Engineer: What surface of the target does the binder cover?

Analyst: A patch of helices and a connecting loop on the S23 ribosomal protein from Bacillota. The binder is an antibody Fv. Nothing here is measured: structures and effects on binding are all computed.

Engineer: The target sequence is: MFFQKMIVWDKAKKLTIDTYRLVKFLPKEELYSLSDQMRRAAISIISNIAEGSGRVTARETRYFLGIARGSVNELHAQLIVCQELEYLTQAQVKPLMALSDEVRRMLTSLIAKESYD

The starting heavy and light chains, each numbered sequentially, are: VH: EVQLQESGPSLVKPSQTLSLTCSVTGDSVKFYQWSWIRKFPGNKLEYMGYITRGGNPSYHPSLKSRISITRDTSKNQYYLQLNSVTTEDTATYYCASSTEFVWGAGTTVTVSS VL: DIVLTQSPATLSVTPGDSVSLSCRASQSVLKALHWYQQKSHESPRLLIKYGDELNSGIPSRFSGSGSGTDFTLSINSVETEDFGMYFCQQVLSQDATFGGGTKLEIK

The two are predicted to dock like this:
């Protein structure tokens, strides 16, 4: 409930949904490898934002937000690999690359804010 | 900076192969994805296909059986071949780069006996 | 196949009017949608890329909005040079489908 009011949650949710749609364009050979890993990375982002929002201490909150940001970086790297393997075109990956950068910046800001509280 | 110029015949007989050349200047053809697009009488646009930086083509499903897109890095050109043309292939043909958003001027090809 | 349906097919306006052109996709294309203008005997001219990004050199009276299935091209205060054909193109799938176009004409 509380995490559903967070702007970063809305953006991460959109990133996750769009990732699920985009991986459908990967080769069938990747269904249980790259496609699966990308879906897992996206789910990890939203799961760790929700987990952090439910923690009592700032240290615990930063820990889970840090894991979420790491998962954003993982997904971003996987998008780069998809483009370099020519599984996806620049036009296909650019919207998710931009959204992932936005989510990463929001998480970085939230982590810094928890340090000052 | 990247510039594209189509060349080829303006008239092709039915059942023959339409062959067009796109000459690329300003950078190497190997660095970008390149496409062919055509505009029919009546202003309908059709994306025919593309060739990737790695030289791998991808084609519109309706054209797969008769289209070929290739390139020659030594000449800095890429090509369209469309086999077994009919009068319905009469169109203005454009070469384009989707990554640079650059289009050639277009060349009109009429398929007529 | 991702089908793009543009509406209206023809839009008759007076210079100075503000207009909106619609492009609806049969399934989500994320923000992988471009808008082109094409005047008679010219190559298509890119106006908007990725749904809402104004292309360099395009007047600010043009704007794009939308994501997923519903996209809009808006022209604030139409000028006489704006009359012509407008096309959307999705670039999510490999077939990179174009819409059927909207003709913007003088009333």
């Amino acid at each position: 409930m509380f995490f559903q009011k967070m702007i970063v949650w809305d953006k991460a949710k959109k990133l996750t949904i769009d990732t699920y749609r985009l991986v459908k364009f990967l080769p069938k050979e990747e269904l249980y490898s790259l496609s699966d890993q990308m879906r897992r990375a996206a789910i990890s982002i939203i799961s760790n934002i929700a987990e952090g929002s439910g923690r009592v201490t700032a240290r615990e909150t930063r820990y889970f937000l840090g894991i979420a940001r790491g998962s954003v970086n993982e997904l971003h790297a996987q998008l780069i690999v998809c483009q370099e393997l020519e599984y996806l075109t620049q036009a296909q990956v650019k919207p998710l690359m931009a959204l992932s950068d936005e989510v990463r910046r929001m998480l970085t800001s939230l982590i810094a804010k928890e340090s000052y509280d | 900076e990247v510039q594209l110029q189509e060349s080829g015949p303006s008239l092709v007989k039915p059942s023959q192969t339409l062959s067009l050349t796109c000459s690329v200047t300003g950078d190497s053809v190997k660095f970008y994805q390149w496409s062919w697009i055509r505009k029919f009488p009546g202003n309908k646009l059709e994306y025919m296909g593309y060739i990737t930086r790695g030289g791998n083509p991808s084609y519109h499903p309706s054209l797969k059986s008769r289209i070929s897109i290739t390139r020659d890095t030594s000449k800095n050109q890429y090509y369209l071949q469309l086999n077994s043309v009919t009068t319905e292939d009469t169109a203005t043909y454009y070469c384009a780069s989707s990554t640079e958003f650059v289009w050639g001027a277009g060349t009109t090809v009429t398929v007529s006996s | 196949d991702i089908v793009l349906t543009q509406s209206p097919a023809t839009l008759s306006v007076t210079p100075g009017d503000s207009v909106s052109l619609s492009c609806r996709a049969s399934q989500s294309v994320l923000k992988a949608l471009h808008w082109y203008q094409q005047k008679s005997h010219e190559s298509p001219r890119l106006l908007i890329k990725y749904g809402d990004e104004l292309n360099s050199g395009i007047p600010s009276r043009f704007s794009g909005s939308g994501s997923g299935t519903d996209f809009t091209l808006s022209i604030n205060s139409v000028e006489t040079e704006d009359f012509g054909m407008y096309f959307c193109q999705q670039v999510l799938s490999q077939d990179a489908t174009f819409g059927g176009g909207t003709k913007l004409e003088i009333k």

Tell me whether heavy p.Gly54Ser + light p.Leu30Val affects binding.

Analyst: It seems to: predicted binding weakens. The backbone of heavy Gly54, in CDR-H2, hydrogen-bonds to target Glu86, and light Leu30, in CDR-L1, rests against target Asp18. The variant has no reliable pose to explain the loss, so the starting design remains the incumbent.

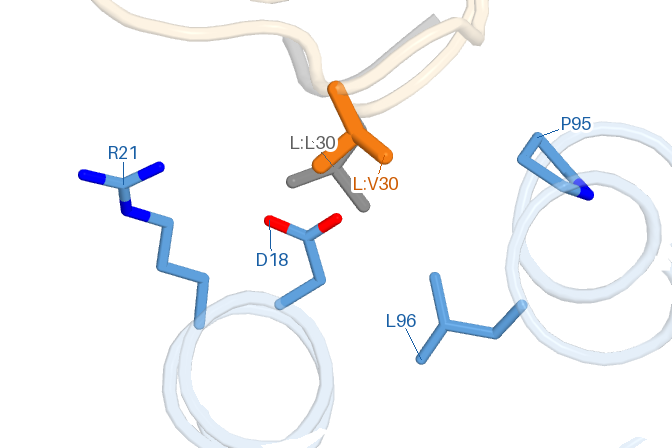
Light p.Leu30Val near target Asp18, Arg21 and Pro95, with the old side chain gray, the new one orange and target residues blue. Here and below, any dashes link polar atoms that lie close in one sampled model; the text follows the consensus of the predictions, so the two can differ.

Engineer: How does light p.Tyr50His + light p.Ser93Met change affinity?

Analyst: The prediction lowers it, and both edits are dropped. Light Tyr50, in CDR-L2, lies against target Ala91 and Lys94, and light Ser93, in CDR-L3, against target Phe25. The new pose is too uncertain to blame either edit.

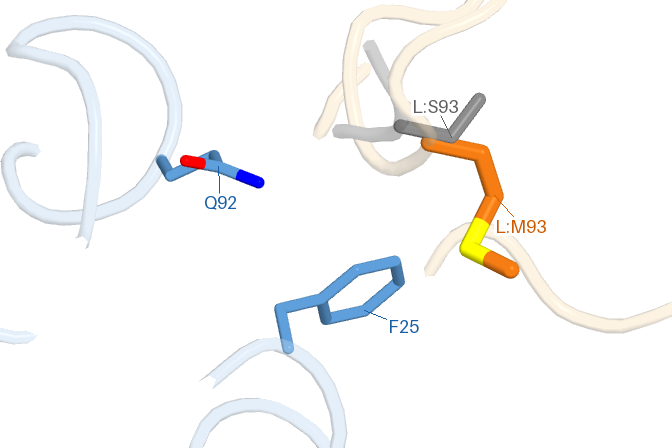
Light p.Ser93Met near target Phe25 and Gln92, overlaid on the earlier design's pose.

Engineer: Does heavy p.Gly54Lys make a better binder?

Analyst: In the model, yes, and it becomes the incumbent. Lysine keeps glycine's backbone bond to target Glu86, packs against that residue and hydrogen-bonds to the backbone of target Glu84, probably thanks to its long reach. Heavy Thr99 also gains contact with target Gln90, and light Tyr50 with target Pro95.

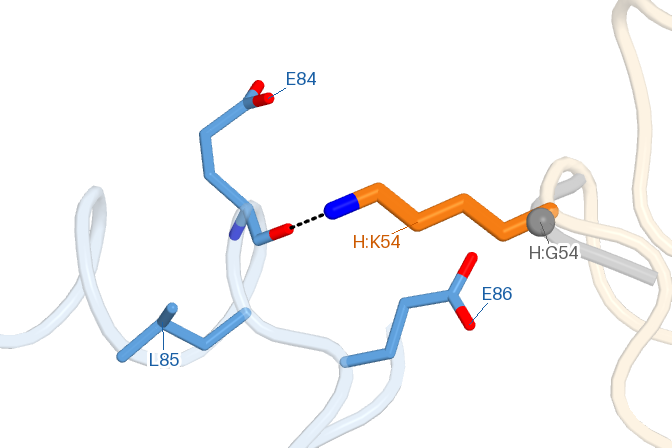
Heavy p.Gly54Lys beside target Glu84, Leu85 and Glu86.

Engineer: Tell me whether heavy p.Thr99Val affects binding.

Analyst: It doesn't appear to in the prediction, so threonine stays. This CDR-H3 residue leans on target Gln90, which the similarly shaped valine only grazes. Neither the hydroxyl nor close packing seems essential here.

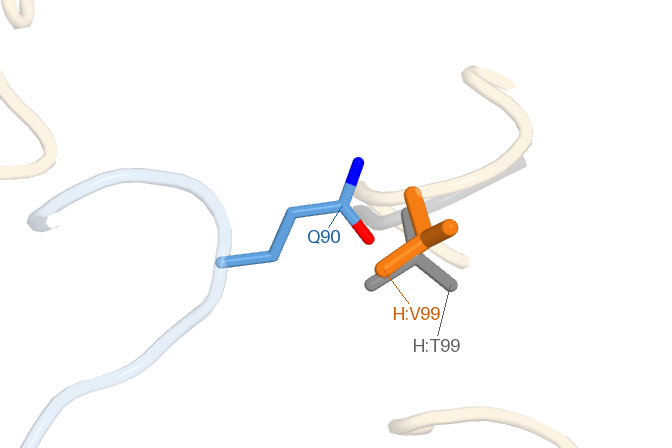
Heavy p.Thr99Val beside target Gln90.

Engineer: How does light p.Leu92Trp change affinity?

Analyst: It is predicted to fall, and the incumbent stands. Light Leu92, in CDR-L3, packs against target Phe25 and makes a backbone hydrogen bond to target Gln92. Tryptophan keeps both and spreads over target Arg21, Leu22, Gln92 and Leu96. However, target Pro95 trades light Lys31 and Tyr50 for light Leu30, and heavy Thr99 leaves target Gln90. The large ring may unsettle the surrounding fit.

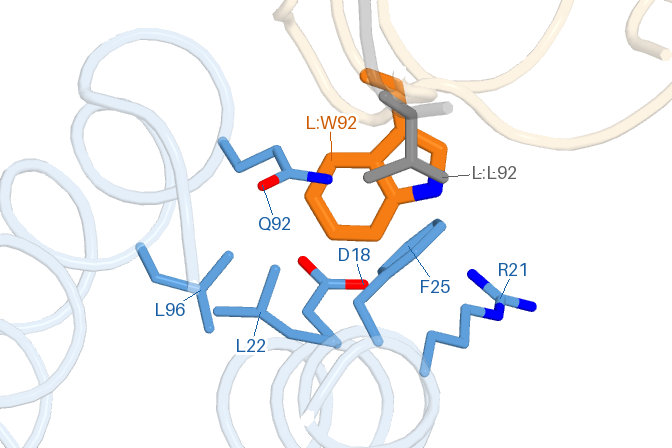
Light p.Leu92Trp among target Arg21, Leu22, Phe25, Gln92 and Leu96.

Engineer: Does heavy p.Thr99Ala + light p.Leu92Gly make a better binder?

Analyst: No, a far worse one by prediction, so neither is kept. The edits cut back side chains lying against target Gln90 and Phe25, respectively. Lost packing is a plausible cause, but no dependable pose emerges to confirm it.

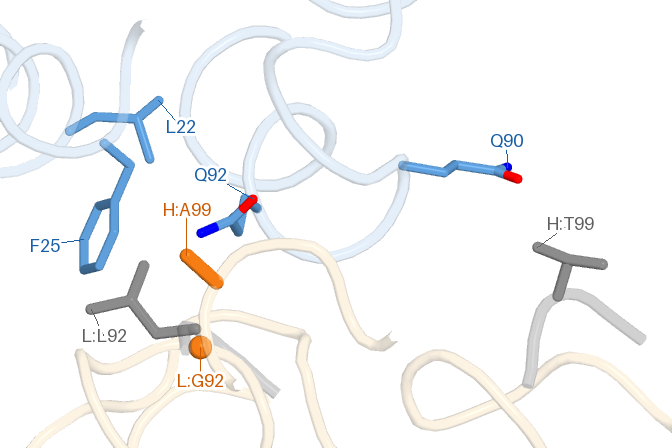
Light p.Leu92Gly + heavy p.Thr99Ala with target Leu22, Phe25, Gln90 and Gln92.

Engineer: Tell me whether heavy p.Phe31Ser affects binding.

Analyst: It seems to: modelled binding improves, giving a new incumbent. Neither residue at this CDR-H1 position touches the target consistently, and heavy Arg53 even loses its salt bridge to target Glu84. The contacts don't explain the gain.

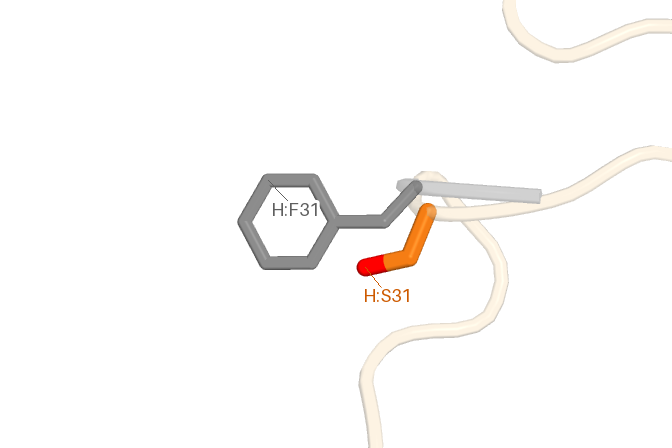
Heavy p.Phe31Ser, with no target residue close enough to draw.

Engineer: How does heavy p.Thr99Asp + light p.Ala32Thr change affinity?

Analyst: The model raises it, and both carry forward. Heavy Asp99 only skims target Gln90, where threonine packs. In CDR-L1, light Ala32 hardly reaches target Ala91 and Pro95, whereas Thr32 settles against Pro95. The larger side chain may fill a gap, though the edits' contributions can't be separated.

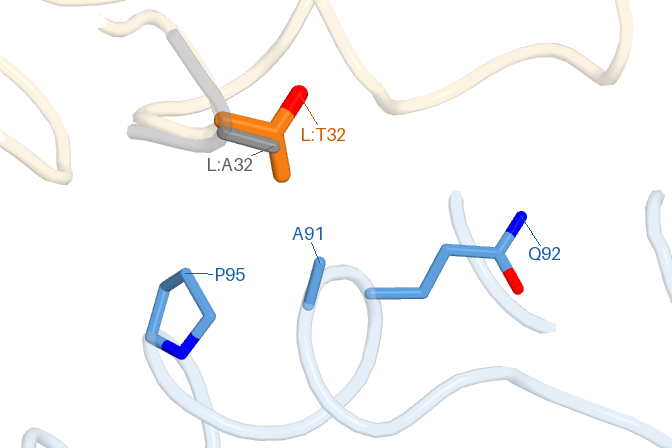
Light p.Ala32Thr beside target Ala91, Gln92 and Pro95.

Engineer: Does light p.Leu30Val alone make a better binder?

Analyst: No, it is predicted to be worse, so leucine stays. In the incumbent, light Leu30 touches target Asp18 and Arg21. The shorter valine keeps only Asp18, which may account for the loss in this setting.

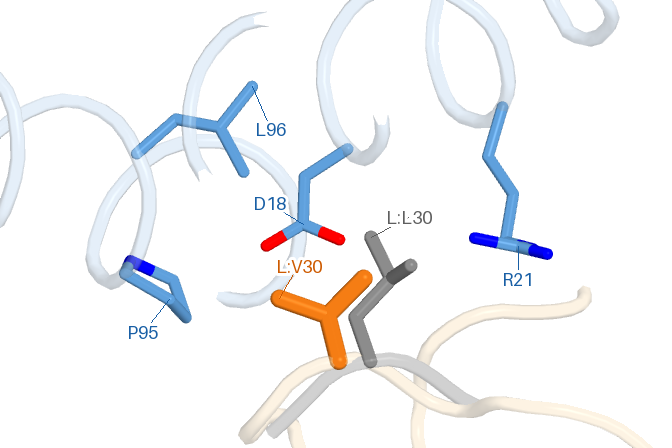
Light p.Leu30Val near target Asp18, Arg21, Pro95 and Leu96.

Engineer: Tell me whether heavy p.Thr52Ser + heavy p.Ser98Asp + light p.Leu30Val + light p.Leu92Trp affects binding.

Analyst: It seems to: computed binding improves, and all four enter the incumbent. In CDR-H2, heavy Ser52 keeps threonine's hydrogen bond to target Glu86 without its packing. Heavy 98, in CDR-H3, makes no lasting contact either way. Light Val30 again gives up target Arg21, while light Trp92 extends from target Phe25 over Arg21, Leu22, Gln92 and Leu96. Light Thr32 gains target Ala91, and light Ser93 gains Phe25.

Each light edit lowers predicted binding on its own in an earlier design. Perhaps valine makes room for tryptophan, which covers Arg21 in its place, but the heavy edits could also be responsible.

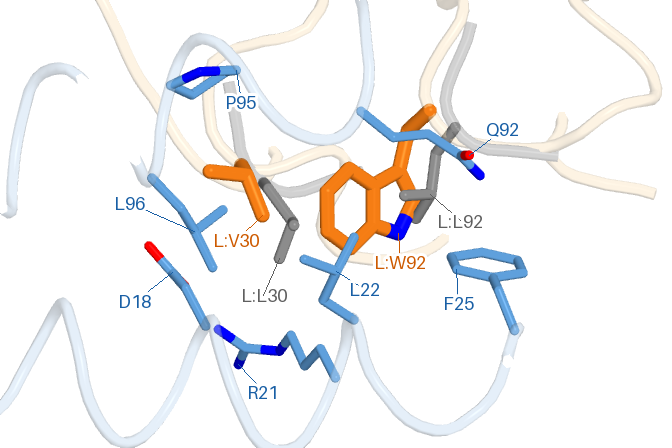
Light p.Leu92Trp + light p.Leu30Val among target Asp18, Arg21, Leu22, Phe25 and Leu96.

Engineer: How does heavy p.Ser52His + light p.Ser93Thr change affinity?

Analyst: Predicted affinity drops sharply, and both are discarded. Heavy His52 presses against target Glu86 without serine's hydrogen bond, and heavy Lys54 loses its backbone bond there too. Light Thr93 still meets target Phe25, while light Thr32 shifts from target Ala91 to Pro95. I suspect the disrupted bonding around Glu86, though neither edit is isolated.

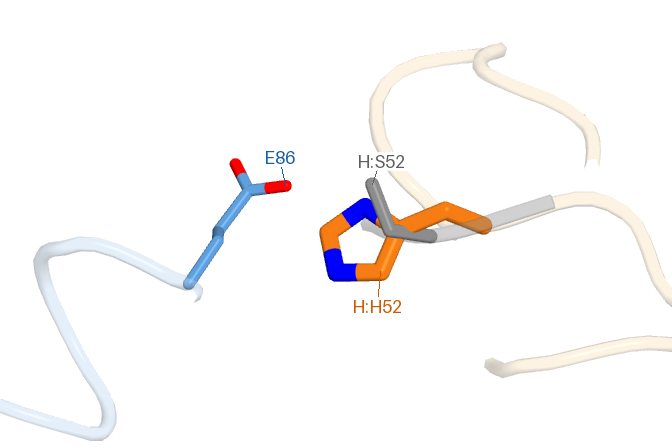
Heavy p.Ser52His beside target Glu86.

Engineer: Does light p.Tyr50Phe make a better binder?

Analyst: No, the prediction is about the same, so tyrosine remains. Both rings lie against target Ala91, Lys94 and Pro95, suggesting that the ring does the work and the hydroxyl adds little.

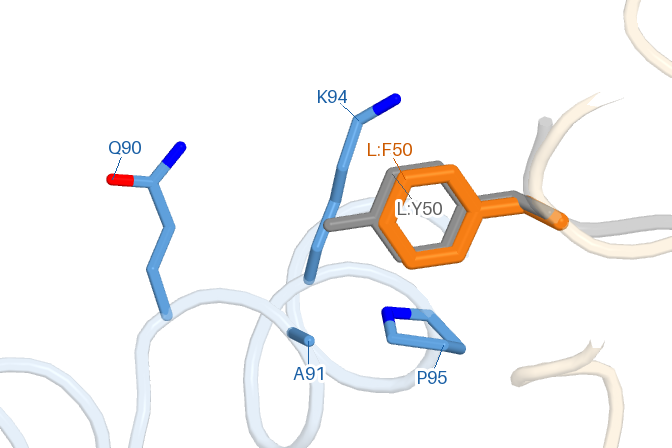
Light p.Tyr50Phe against target Ala91, Lys94 and Pro95.

Engineer: Tell me whether light p.Val30Met affects binding.

Analyst: It seems to: predicted binding weakens, and valine stays. Methionine keeps target Asp18 and reaches Leu96. But light Ser28 loses target Arg21, light Trp92 stops packing against target Gln92, and light Thr32 moves from target Ala91 to Pro95. A longer side chain may crowd the tryptophan.

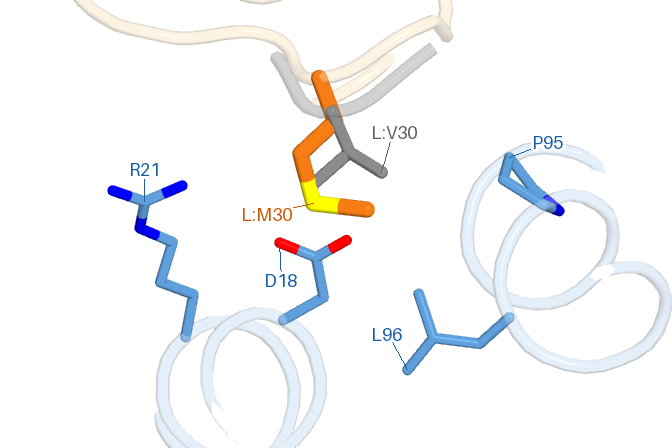
Light p.Val30Met near target Asp18, Arg21 and Leu96.

Engineer: How does heavy p.Asn56Val + light p.Tyr50His change affinity?

Analyst: It falls steeply in the model, leaving the incumbent in place. Heavy Asn56, in CDR-H2, hydrogen-bonds to target Glu86; valine's side chain cannot, and scarcely reaches it. The smaller, more polar light His50 keeps target Lys94 but loses Ala91 and Pro95. Either loss could matter.

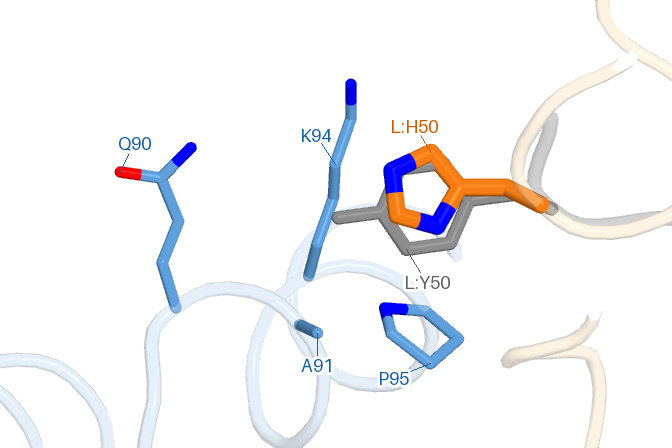
Light p.Tyr50His near target Ala91, Lys94 and Pro95.

Engineer: Does heavy p.Ser52Ala + heavy p.Asn56Thr + light p.Tyr50His + light p.Val91Ile make a better binder?

Analyst: No, it is predicted to be much worse, and none is kept. Heavy Ala52 replaces a hydrogen bond to target Glu86 with packing, while heavy Thr56 preserves asparagine's bond and adds packing. Light His50 holds target Ala91 and Lys94 but loses Pro95. In CDR-L3, light Ile91 meets Ala91 as valine does. New contacts, from the heavy Arg53 backbone to Glu86 and from light Val30 to Pro95, apparently don't compensate. The missing hydroxyl and smaller ring are both suspects.

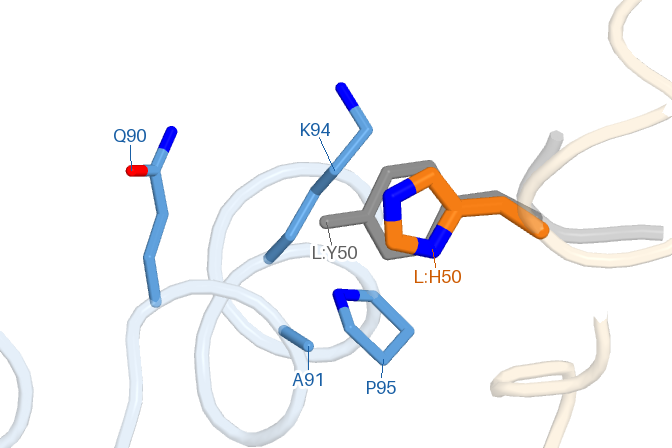
Light p.Tyr50His beside target Gln90, Ala91, Lys94 and Pro95.

Engineer: Tell me whether light p.Val91Met affects binding.

Analyst: It seems to: predicted binding improves, and the edit is kept. Valine packs against target Ala91, whereas methionine only brushes Ala91 and Gln92, and light Ser93 loses target Phe25. These contacts leave the gain unexplained.

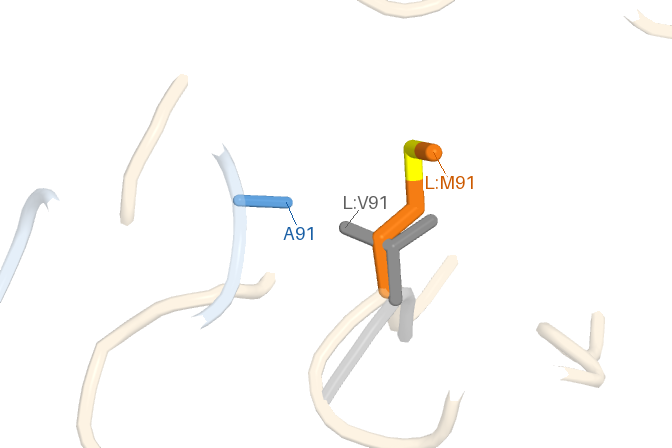
Light p.Val91Met beside target Ala91.

Engineer: Which design comes out best overall?

Analyst: That one, predicted to bind far better than the start, with a confidently modelled interface. It carries heavy p.Phe31Ser + p.Thr52Ser + p.Gly54Lys + p.Ser98Asp + p.Thr99Asp and light p.Leu30Val + p.Ala32Thr + p.Val91Met + p.Leu92Trp.

Its sequences are: VH: EVQLQESGPSLVKPSQTLSLTCSVTGDSVKSYQWSWIRKFPGNKLEYMGYISRKGNPSYHPSLKSRISITRDTSKNQYYLQLNSVTTEDTATYYCASDDEFVWGAGTTVTVSS VL: DIVLTQSPATLSVTPGDSVSLSCRASQSVVKTLHWYQQKSHESPRLLIKYGDELNSGIPSRFSGSGSGTDFTLSINSVETEDFGMYFCQQMWSQDATFGGGTKLEIK

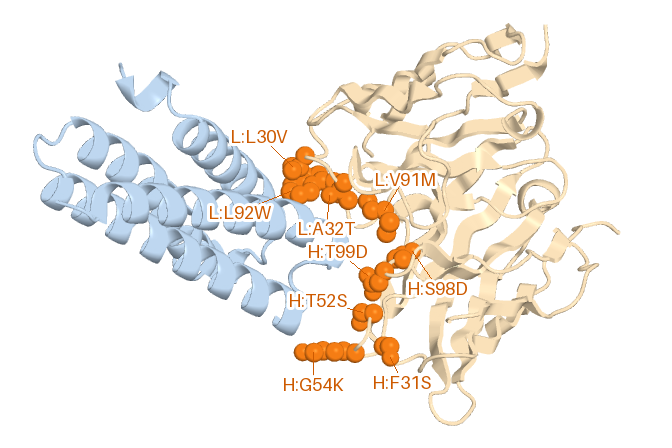
The final complex, with the target pale blue, the binder pale orange and side chains that differ from the start as orange spheres.

Engineer: What does this target want from a binder?

Analyst: The predictions favor hydrogen-bond donors around target Glu86: a small hydroxyl-bearing residue at heavy 52, a polar one such as heavy Asn56, and heavy Lys54 reaching to the Glu84 backbone.

On the helices, they favor packing. Tyrosine or phenylalanine at light 50 covers target Ala91, Lys94 and Pro95, and light Thr32 now hydrogen-bonds to the Ala91 backbone. Light Trp92 covers target Phe25 and its neighbors, but appears in an improved design only alongside light Val30 and other edits. Heavy 99, by target Gln90, seems tolerant. Heavy Ser31 and light Met91 help for reasons the contacts don't reveal.

They argue against methionine at light 30 next to the tryptophan. Less certainly, since these come only in combinations, they disfavor losing the hydrogen bonds to Glu86, histidine at light 50 and glycine at light 92.